# Editing a nanobody against a bacterial four helix bundle protein

The target is a bacterial four helix bundle protein.

Target sequence: MFDFEKFEVYKKAKLFFNDITTFLEESKRLNNRISDQLYRAALSIPLNIAEGAGRYSKPDKRNFYTIARGSVFECTAIIDILHDKDMLSQNQKEEYYNKLEELSKMLSGLINSLR

Starting nanobody, numbered sequentially along the chain: QVKLEESGGGLVQAGGSLRLSCAASGSTFDIFSMGWFRQAPGKEREFVADIVFYDNRTYYADSVKGRFTIYRDNYKNTVYLQMNSLKPEDTAVYYCNAFLLSTLEHYWGQGTQVTVSS

Folding the sequences together gives this model.
């Protein structure tokens, strides 16, 4: 049951990271520090999902999935900051927020299933 | 397909040492972590140690901390388990394990017997 959920959230996290790398490539005028932060936060999501999936105990799995969800929230905050600086359109912000909200809900489901 | 080959098991006296090796071959590009589990007769398979490939971060079961060390050889795709201060309780079949990103599944070797005599 939950094996399919971890694979699905991992796949969606990788797709989101690919979207972010495309955005960063197309937005070469962005400040390097902010670009690096978004890149790292976005990459952290699939990496921590993979690590959680590979852990054996439920507490270890929960810990890494919680870290992944924290990185979802970090991406959310950075996207908000970029929009405030007119580096993203409102439509882009809404598109990213929808993907991030989906990831957050899926990760919360995984975390809750591991109590 | 990843293929895992363990070696280094055997009989050793309590207080002694052994080094287990696990060589990964085949499709090894997407290995996220490798490690060791063990199973004593009549018991469930239990985690011993593993190492995350991208940053060499290691994890150990409480029962082996300070006695066992896991490390890897990037050149050979080989993971080692140095087992020191061995106890009769460490007697088990030791299984190498790899976790692959492409499947998010664990893959297992055939196992190698470790027997610690008093």
């Amino acid at each position: 049951m939950f094996d399919f959920e971890k694979f699905e959230v991992y796949k969606k996290a990788k797709l989101f990271f690919n979207d972010i790398t495309t955005f960063l490539e197309e937005s070469k005028r962005l400040n390097n520090r902010i670009s690096d932060q978004l890149y790292r936060a976005a990459l952290s999501i699939p990496l921590n999902i993979a690590e959680g999936a590979g852990r054996y105990s439920k507490p270890d799995k929960r810990n890494f999935y919680t870290i992944a969800r924290g990185s979802v929230f970090e991406c959310t905050a950075i996207i908000d900051i970029l929009h405030d600086k007119d580096m993203l359109s409102q439509n882009q912000k809404e598109e990213y927020y929808n993907k991030l909200e989906e990831l957050s809900k899926m990760l919360s489901g995984l975390i809750n299933s591991l109590r | 397909q990843v293929k895992l080959e363990e070696s280094g098991g055997g009989l050793v006296q309590a207080g002694g040492s052994l080094r287990l090796s696990c060589a990964a071959s085949g499709s090894t590009f997407d290995i996220f972590s490798m490690g060791w589990f063990r199973q004593a007769p009549g018991k469930e398979r239990e985690f011993v140690a593993d190492i995350v490939f991208y940053d060499n971060r290691t994890y150990y079961a409480d029962s082996v901390k300070g006695r066992f060390t896991i490390y890897r050889d990037n050149y050979k795709n080989t993971v080692y388990l140095q087992m020191n201060s061995l106890k009769p309780e460490d007697t088990a079949v030791y299984y190498c394990n790899a976790f692959l990103l492409s499947t998010l599944e664990h893959y297992w070797g055939q196992g190698t017997q470790v027997t610690v005599s008093s």

All structures and changes in binding described here are computed predictions, not measurements.

## Step 1: Phe99Pro + Leu104Ala

With Phe99Pro + Leu104Ala, predicted binding drops sharply from that of the starting design, our template. Both binder residues lie in the CDR3 loop. Phe99 rests on target Ala53 and Gly54, while Leu104 packs against target Lys6, Phe7 and Tyr10 and hydrogen-bonds to Lys6 through its backbone. The variant has no reliable pose, perhaps because both replacements remove hydrophobic surface.

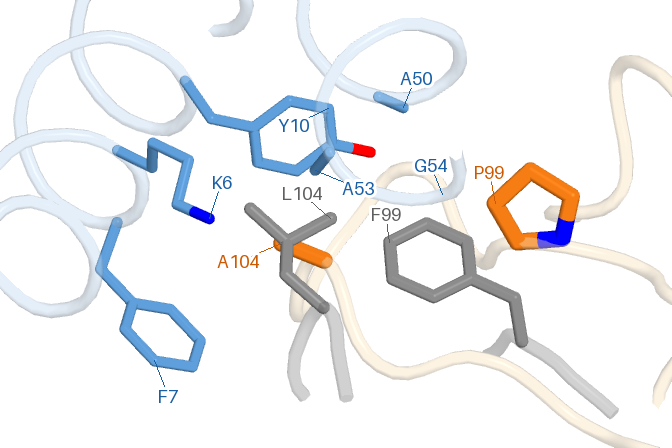
Leu104Ala and Phe99Pro near target Lys6, Phe7, Tyr10, Ala53 and Gly54, with old side chains gray, new ones orange and target residues blue. Dashes in these pictures mark polar contacts in a single prediction; a bond that most other predictions lack is treated as absent in the text.

## Step 2: Phe99Asn

Against the template, Phe99Asn likely loses heavily on binding. This edit alone leaves the binder's placement uncertain. Target Ala53 and Gly54 offer little side-chain bulk, so a broad ring can lie close to them, and a small polar amide is presumably a poor substitute.

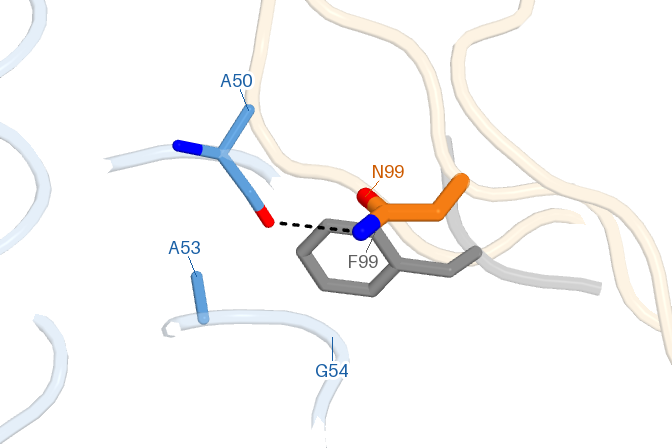
Phe99Asn beside target Ala50, Ala53 and Gly54.

## Step 3: Phe32Leu + Phe99Ile

Upon Phe32Leu + Phe99Ile, the complex is predicted to form far less readily. Binder Phe32, in CDR1, normally lies against target Ala50 and Glu51. Both replacements remain hydrophobic, yet no dependable pose emerges, suggesting that ring shape or size matters at one or both positions.

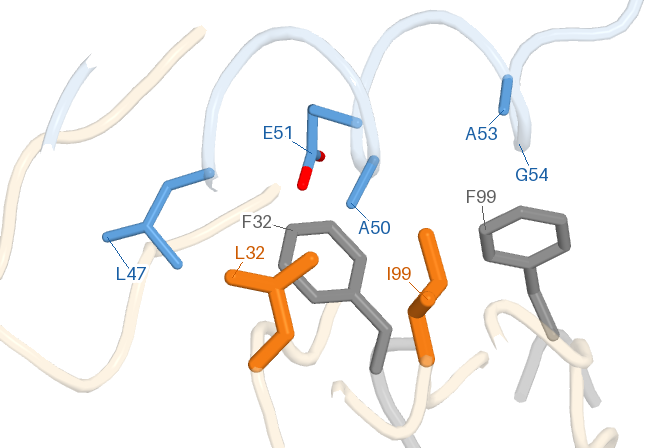
Phe32Leu and Phe99Ile with target Leu47, Ala50, Glu51, Ala53 and Gly54.

## Step 4: Phe32Tyr + Phe99Asn

The Phe32Tyr + Phe99Asn variant's computed affinity decreases greatly, and its pose is unresolved. Phe99Asn does this by itself, so we learn little about adding a hydroxyl to the ring beside target Ala50 and Glu51.

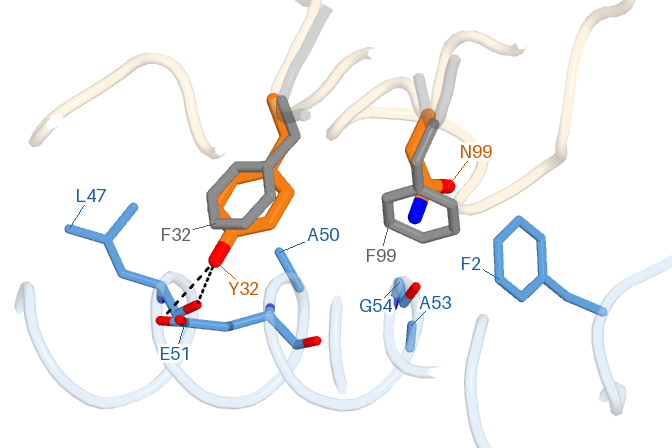
Phe32Tyr and Phe99Asn near target Ala50, Glu51, Ala53 and Gly54.

## Step 5: Leu104Pro

As a result of Leu104Pro, predicted affinity falls steeply. The model cannot place this variant with confidence. Proline lacks a backbone NH, restricts the loop and has less reach than leucine, so it could disturb both the hydrogen bond to target Lys6 and the surrounding packing.

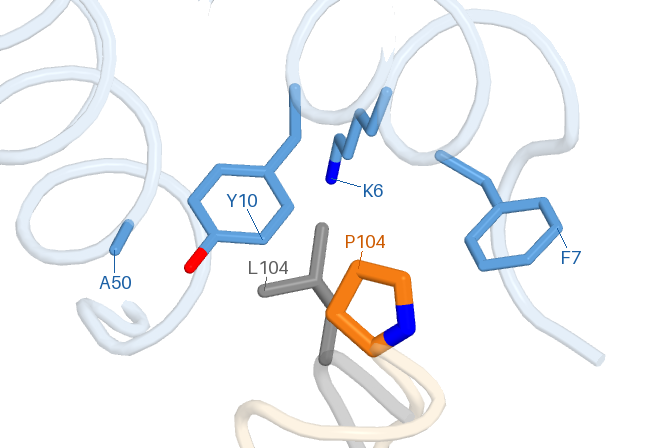
Leu104Pro with target Lys6, Phe7, Tyr10 and Ala50.

## Step 6: Tyr59Leu + Phe99Leu

With Tyr59Leu + Phe99Leu, binding drops far below the template's, per the model. Binder Tyr59, in CDR2, hydrogen-bonds to target Glu51 and leans on target Arg55 and Phe64. Leucine cannot supply that bond, nor a flat face at position 99. Either loss could explain why no clear pose is found.

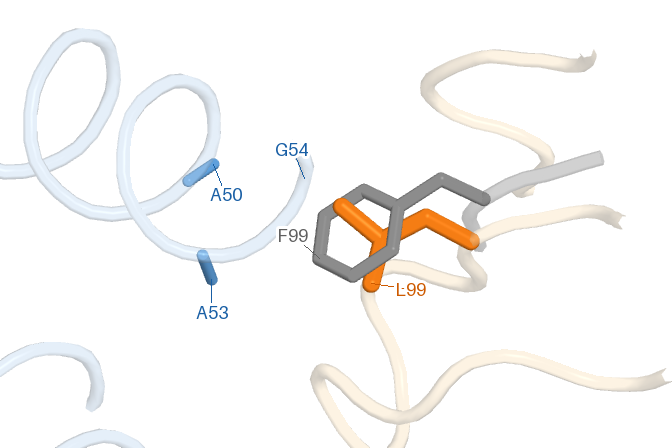
Phe99Leu beside target Ala50, Ala53 and Gly54.

## Step 7: Ser102Asp

Against the template, Ser102Asp likely ties on binding. Serine and aspartate at this CDR3 position both only graze target Phe7, so the added charge seems to have little to help or disturb. The template keeps serine.

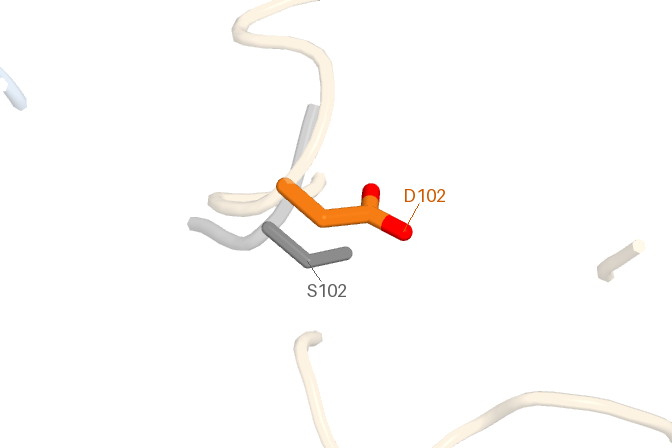
Ser102Asp, with no target residue close enough to draw.

## Step 8: Phe32Asn + Tyr59Met

Upon Phe32Asn + Tyr59Met, the modelled complex forms much less readily. The edits remove two rings that contact target Glu51, along with the tyrosine hydroxyl. The binding arrangement becomes uncertain, and we cannot divide the effect between them.

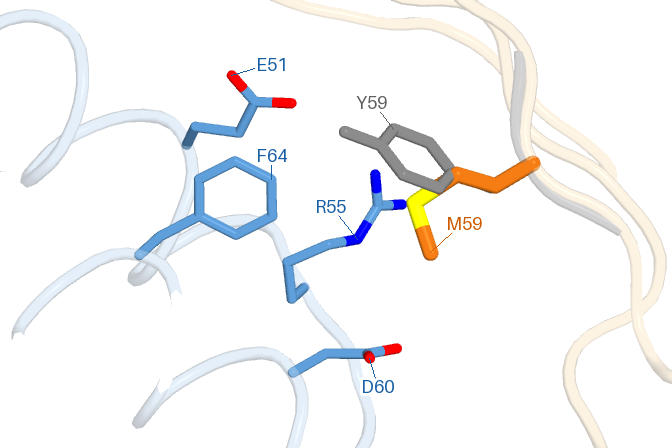
Tyr59Met, laid onto the template's pose, with target Glu51, Arg55, Asp60 and Phe64.

## Step 9: Asp30Glu + Thr103Asp

The Asp30Glu + Thr103Asp variant's predicted affinity increases. Position 30, in CDR1, makes no lasting target contact with either residue, and position 103, in CDR3, still just brushes target Phe7. Elsewhere, binder framework Phe47 gains packing on target Tyr56 and binder Leu104 reaches target Ala53, while binder Phe32 leaves target Ala50. The benefit may therefore be indirect. Both edits enter the template.

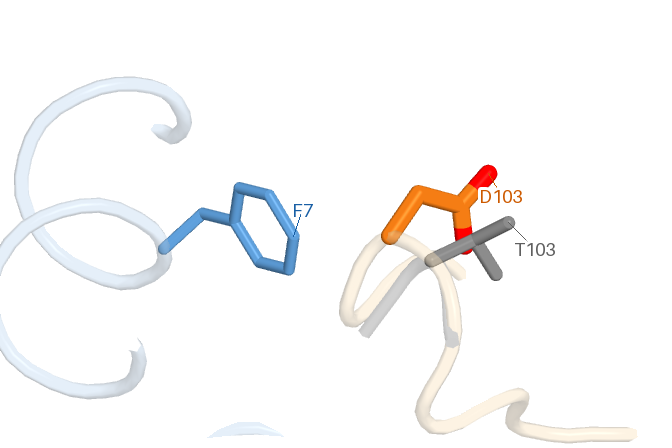
Thr103Asp beside target Phe7.

## Step 10: Phe29Ser + Phe53Tyr

As a result of Phe29Ser + Phe53Tyr, expected affinity increases. Neither binder position, in CDR1 and CDR2 respectively, holds a steady target contact before or after. However, binder Phe32 regains target Ala50, and binder Tyr54 now meets target Leu47. The loops may settle differently, though neither edit can be credited alone. We carry both forward.

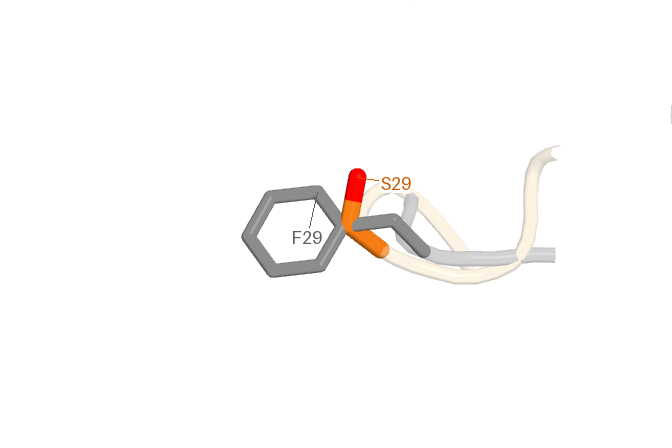
Phe29Ser, with no target residue near enough to show.

## Step 11: Tyr54Ala + Tyr59Ser

With Tyr54Ala + Tyr59Ser, computed binding drops. In CDR2, Ala54 loses target Leu47, and Ser59 loses the hydrogen bond to target Glu51 and the packing on target Arg55. Both side chains are probably too short. That arginine also loses its salt bridge with binder Asp50 and now lies near binder Arg57, a like charge.

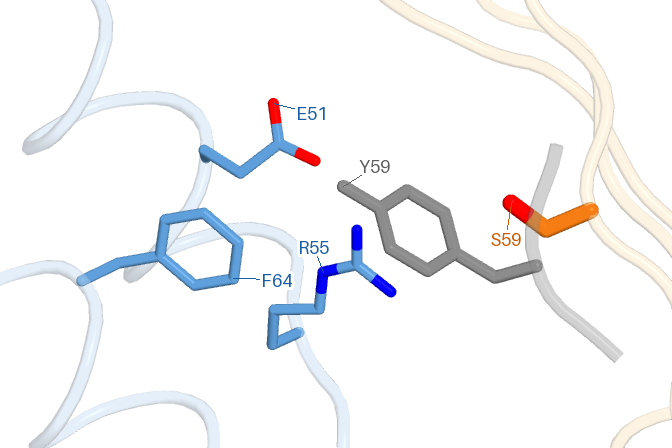
Tyr59Ser with target Glu51, Arg55 and Phe64.

## Step 12: Phe32Gln + Leu104Glu

Against the template, Phe32Gln + Leu104Glu likely loses by a wide margin on binding. Binder Leu104 by now touches target Ala50 and Ala53 as well as Lys6, Phe7 and Tyr10. A carboxylate would be costly to bury on this largely nonpolar patch, and glutamine removes the ring at position 32. No trustworthy pose remains to distinguish these explanations.

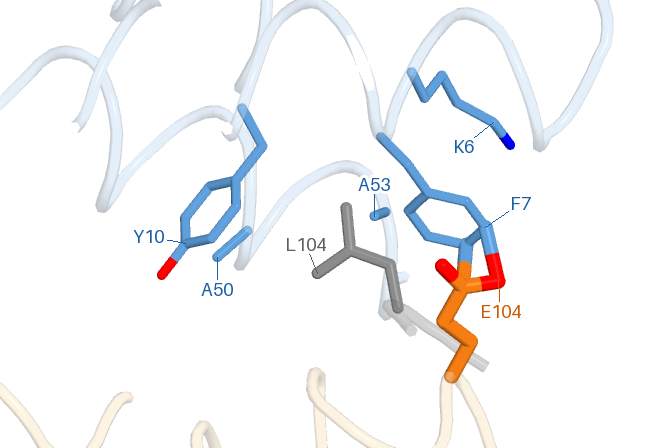
Leu104Glu among target Lys6, Phe7, Tyr10, Ala50 and Ala53.

## Step 13: Tyr54Trp + Asp103Tyr

Upon Tyr54Trp + Asp103Tyr, the complex is expected to form less readily. Binder Trp54 keeps the contact with target Leu47, and binder Tyr103 now presses on target Phe7, but binder Leu104 loses its backbone hydrogen bond to target Lys6. The added bulk may shift CDR3, so extra packing need not be a net gain.

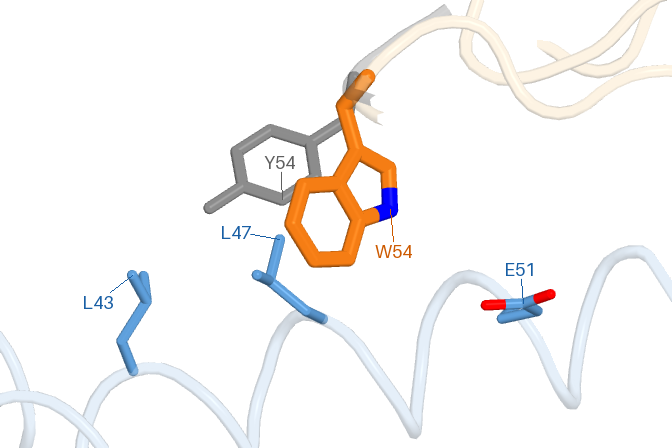
Tyr54Trp with target Leu43, Leu47 and Glu51.

## Step 14: Tyr54Val + Asp103Ser

The Tyr54Val + Asp103Ser variant's modelled affinity decreases. Valine, like alanine, appears too short to hold target Leu47. Serine skims target Phe7 as aspartate does, while binder Leu104 slips off target Ala50. Either edit could contribute.

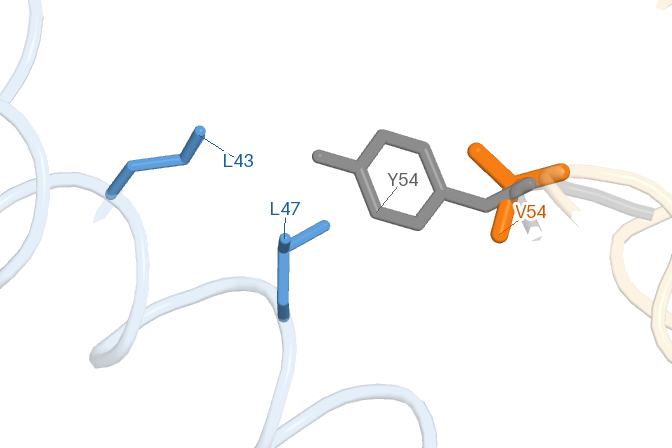
Tyr54Val near target Leu43 and Leu47.

## Step 15: Asp55Asn

As a result of Asp55Asn, predicted affinity increases. This edit removes a negative charge from CDR2, but neither residue contacts the target steadily, and binder Arg57 even loses its salt bridge with target Glu51. The contacts do not explain the gain. Asn55 joins the template.

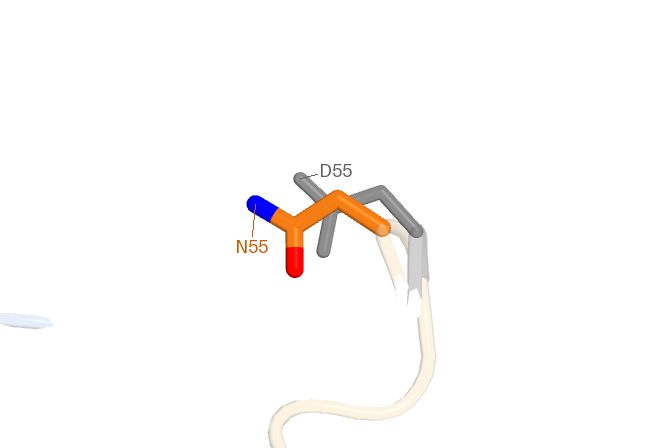
Asp55Asn, with no target residue within drawing range.

## Step 16: Leu104Tyr

With Leu104Tyr, binding drops markedly, per the model. Tyrosine keeps most of leucine's packing partners but loses target Ala50, and the hydrogen bond now goes to the backbone of target Lys6. Binder Tyr54 and Leu101 pick up target Glu51 and Ala50, respectively, yet binder His106 loses its hydrogen bond to the backbone of target Gly54. The larger ring plausibly displaces CDR3.

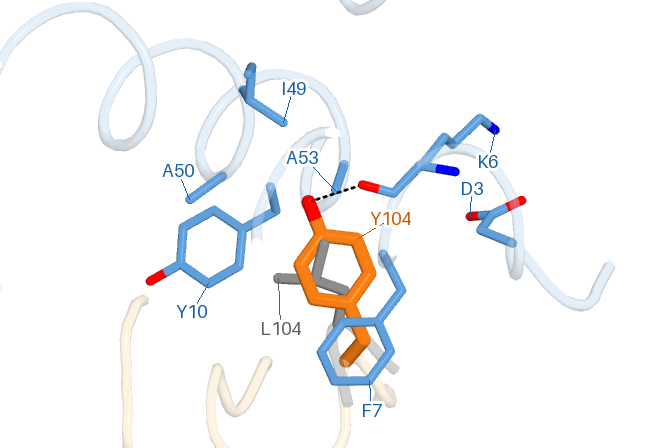
Leu104Tyr among target Lys6, Phe7, Tyr10, Ala50 and Ala53.

## Step 17: Asn56Gly

Against the template, Asn56Gly is predicted to bind about equally well. This CDR2 position has no persistent target contact in either form, so removing its side chain apparently costs little. Asparagine stays.

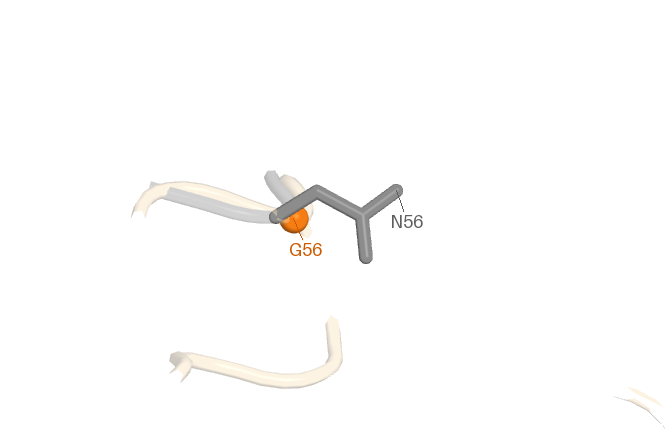
Asn56Gly, with no target residue close enough to appear.

## Step 18: Phe32Arg + His106Tyr

Upon Phe32Arg + His106Tyr, the computed complex forms far less readily. Arginine could in principle pair with target Glu51, but it replaces a well-seated ring. Tyrosine may not reproduce the packing and hydrogen bond that His106, in CDR3, makes at target Gly54. Without a credible pose, both explanations remain tentative.

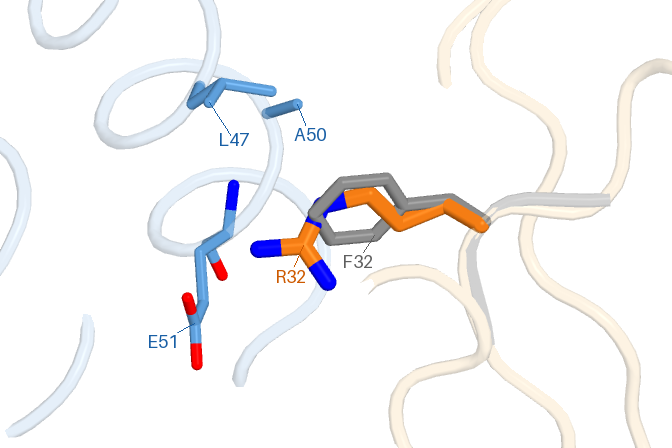
Phe32Arg, laid onto the template's pose, with target Leu47, Ala50 and Glu51.

## The final design

The best design comes from step 15 and carries Phe29Ser + Asp30Glu + Phe53Tyr + Asp55Asn + Thr103Asp. It is predicted to bind far better than the starting nanobody, with moderate confidence in its interface.

Final sequence: QVKLEESGGGLVQAGGSLRLSCAASGSTSEIFSMGWFRQAPGKEREFVADIVYYNNRTYYADSVKGRFTIYRDNYKNTVYLQMNSLKPEDTAVYYCNAFLLSDLEHYWGQGTQVTVSS

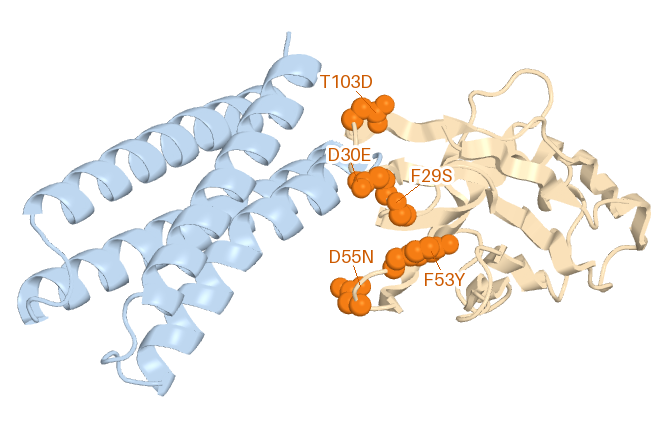
The final complex, with the target pale blue, the binder pale orange and side chains that differ from the start as orange spheres.

## What this target wants from a binder

The predictions most clearly favor two CDR3 residues, each tested by single edits. Phe99 supplies a flat hydrophobic ring over target Ala53 and Gly54. Leu104 supplies a medium-sized aliphatic side chain against target Lys6, Phe7, Tyr10, Ala50 and Ala53, plus a backbone hydrogen bond.

Paired edits give less direct support for keeping the binder's other rings: Phe32 on target Ala50 and Glu51, Tyr54 on target Leu47, Tyr59 on target Glu51 and Arg55, and His106 on target Gly54. Tyr59 and His106 add hydrogen bonds to their packing. Several modelled contacts are never tested by editing: binder Asp50 pairs with target Arg55, binder Phe37 and Phe47 meet target Tyr56, and binder Leu101 rests on target Tyr10.

The predictions argue against shrinking the contacting rings, making the hydrophobic anchors polar, or putting proline or tyrosine at position 104. They favor preserving the central contacts and exploring around them, since every retained edit lies at a position that touches the target lightly at most.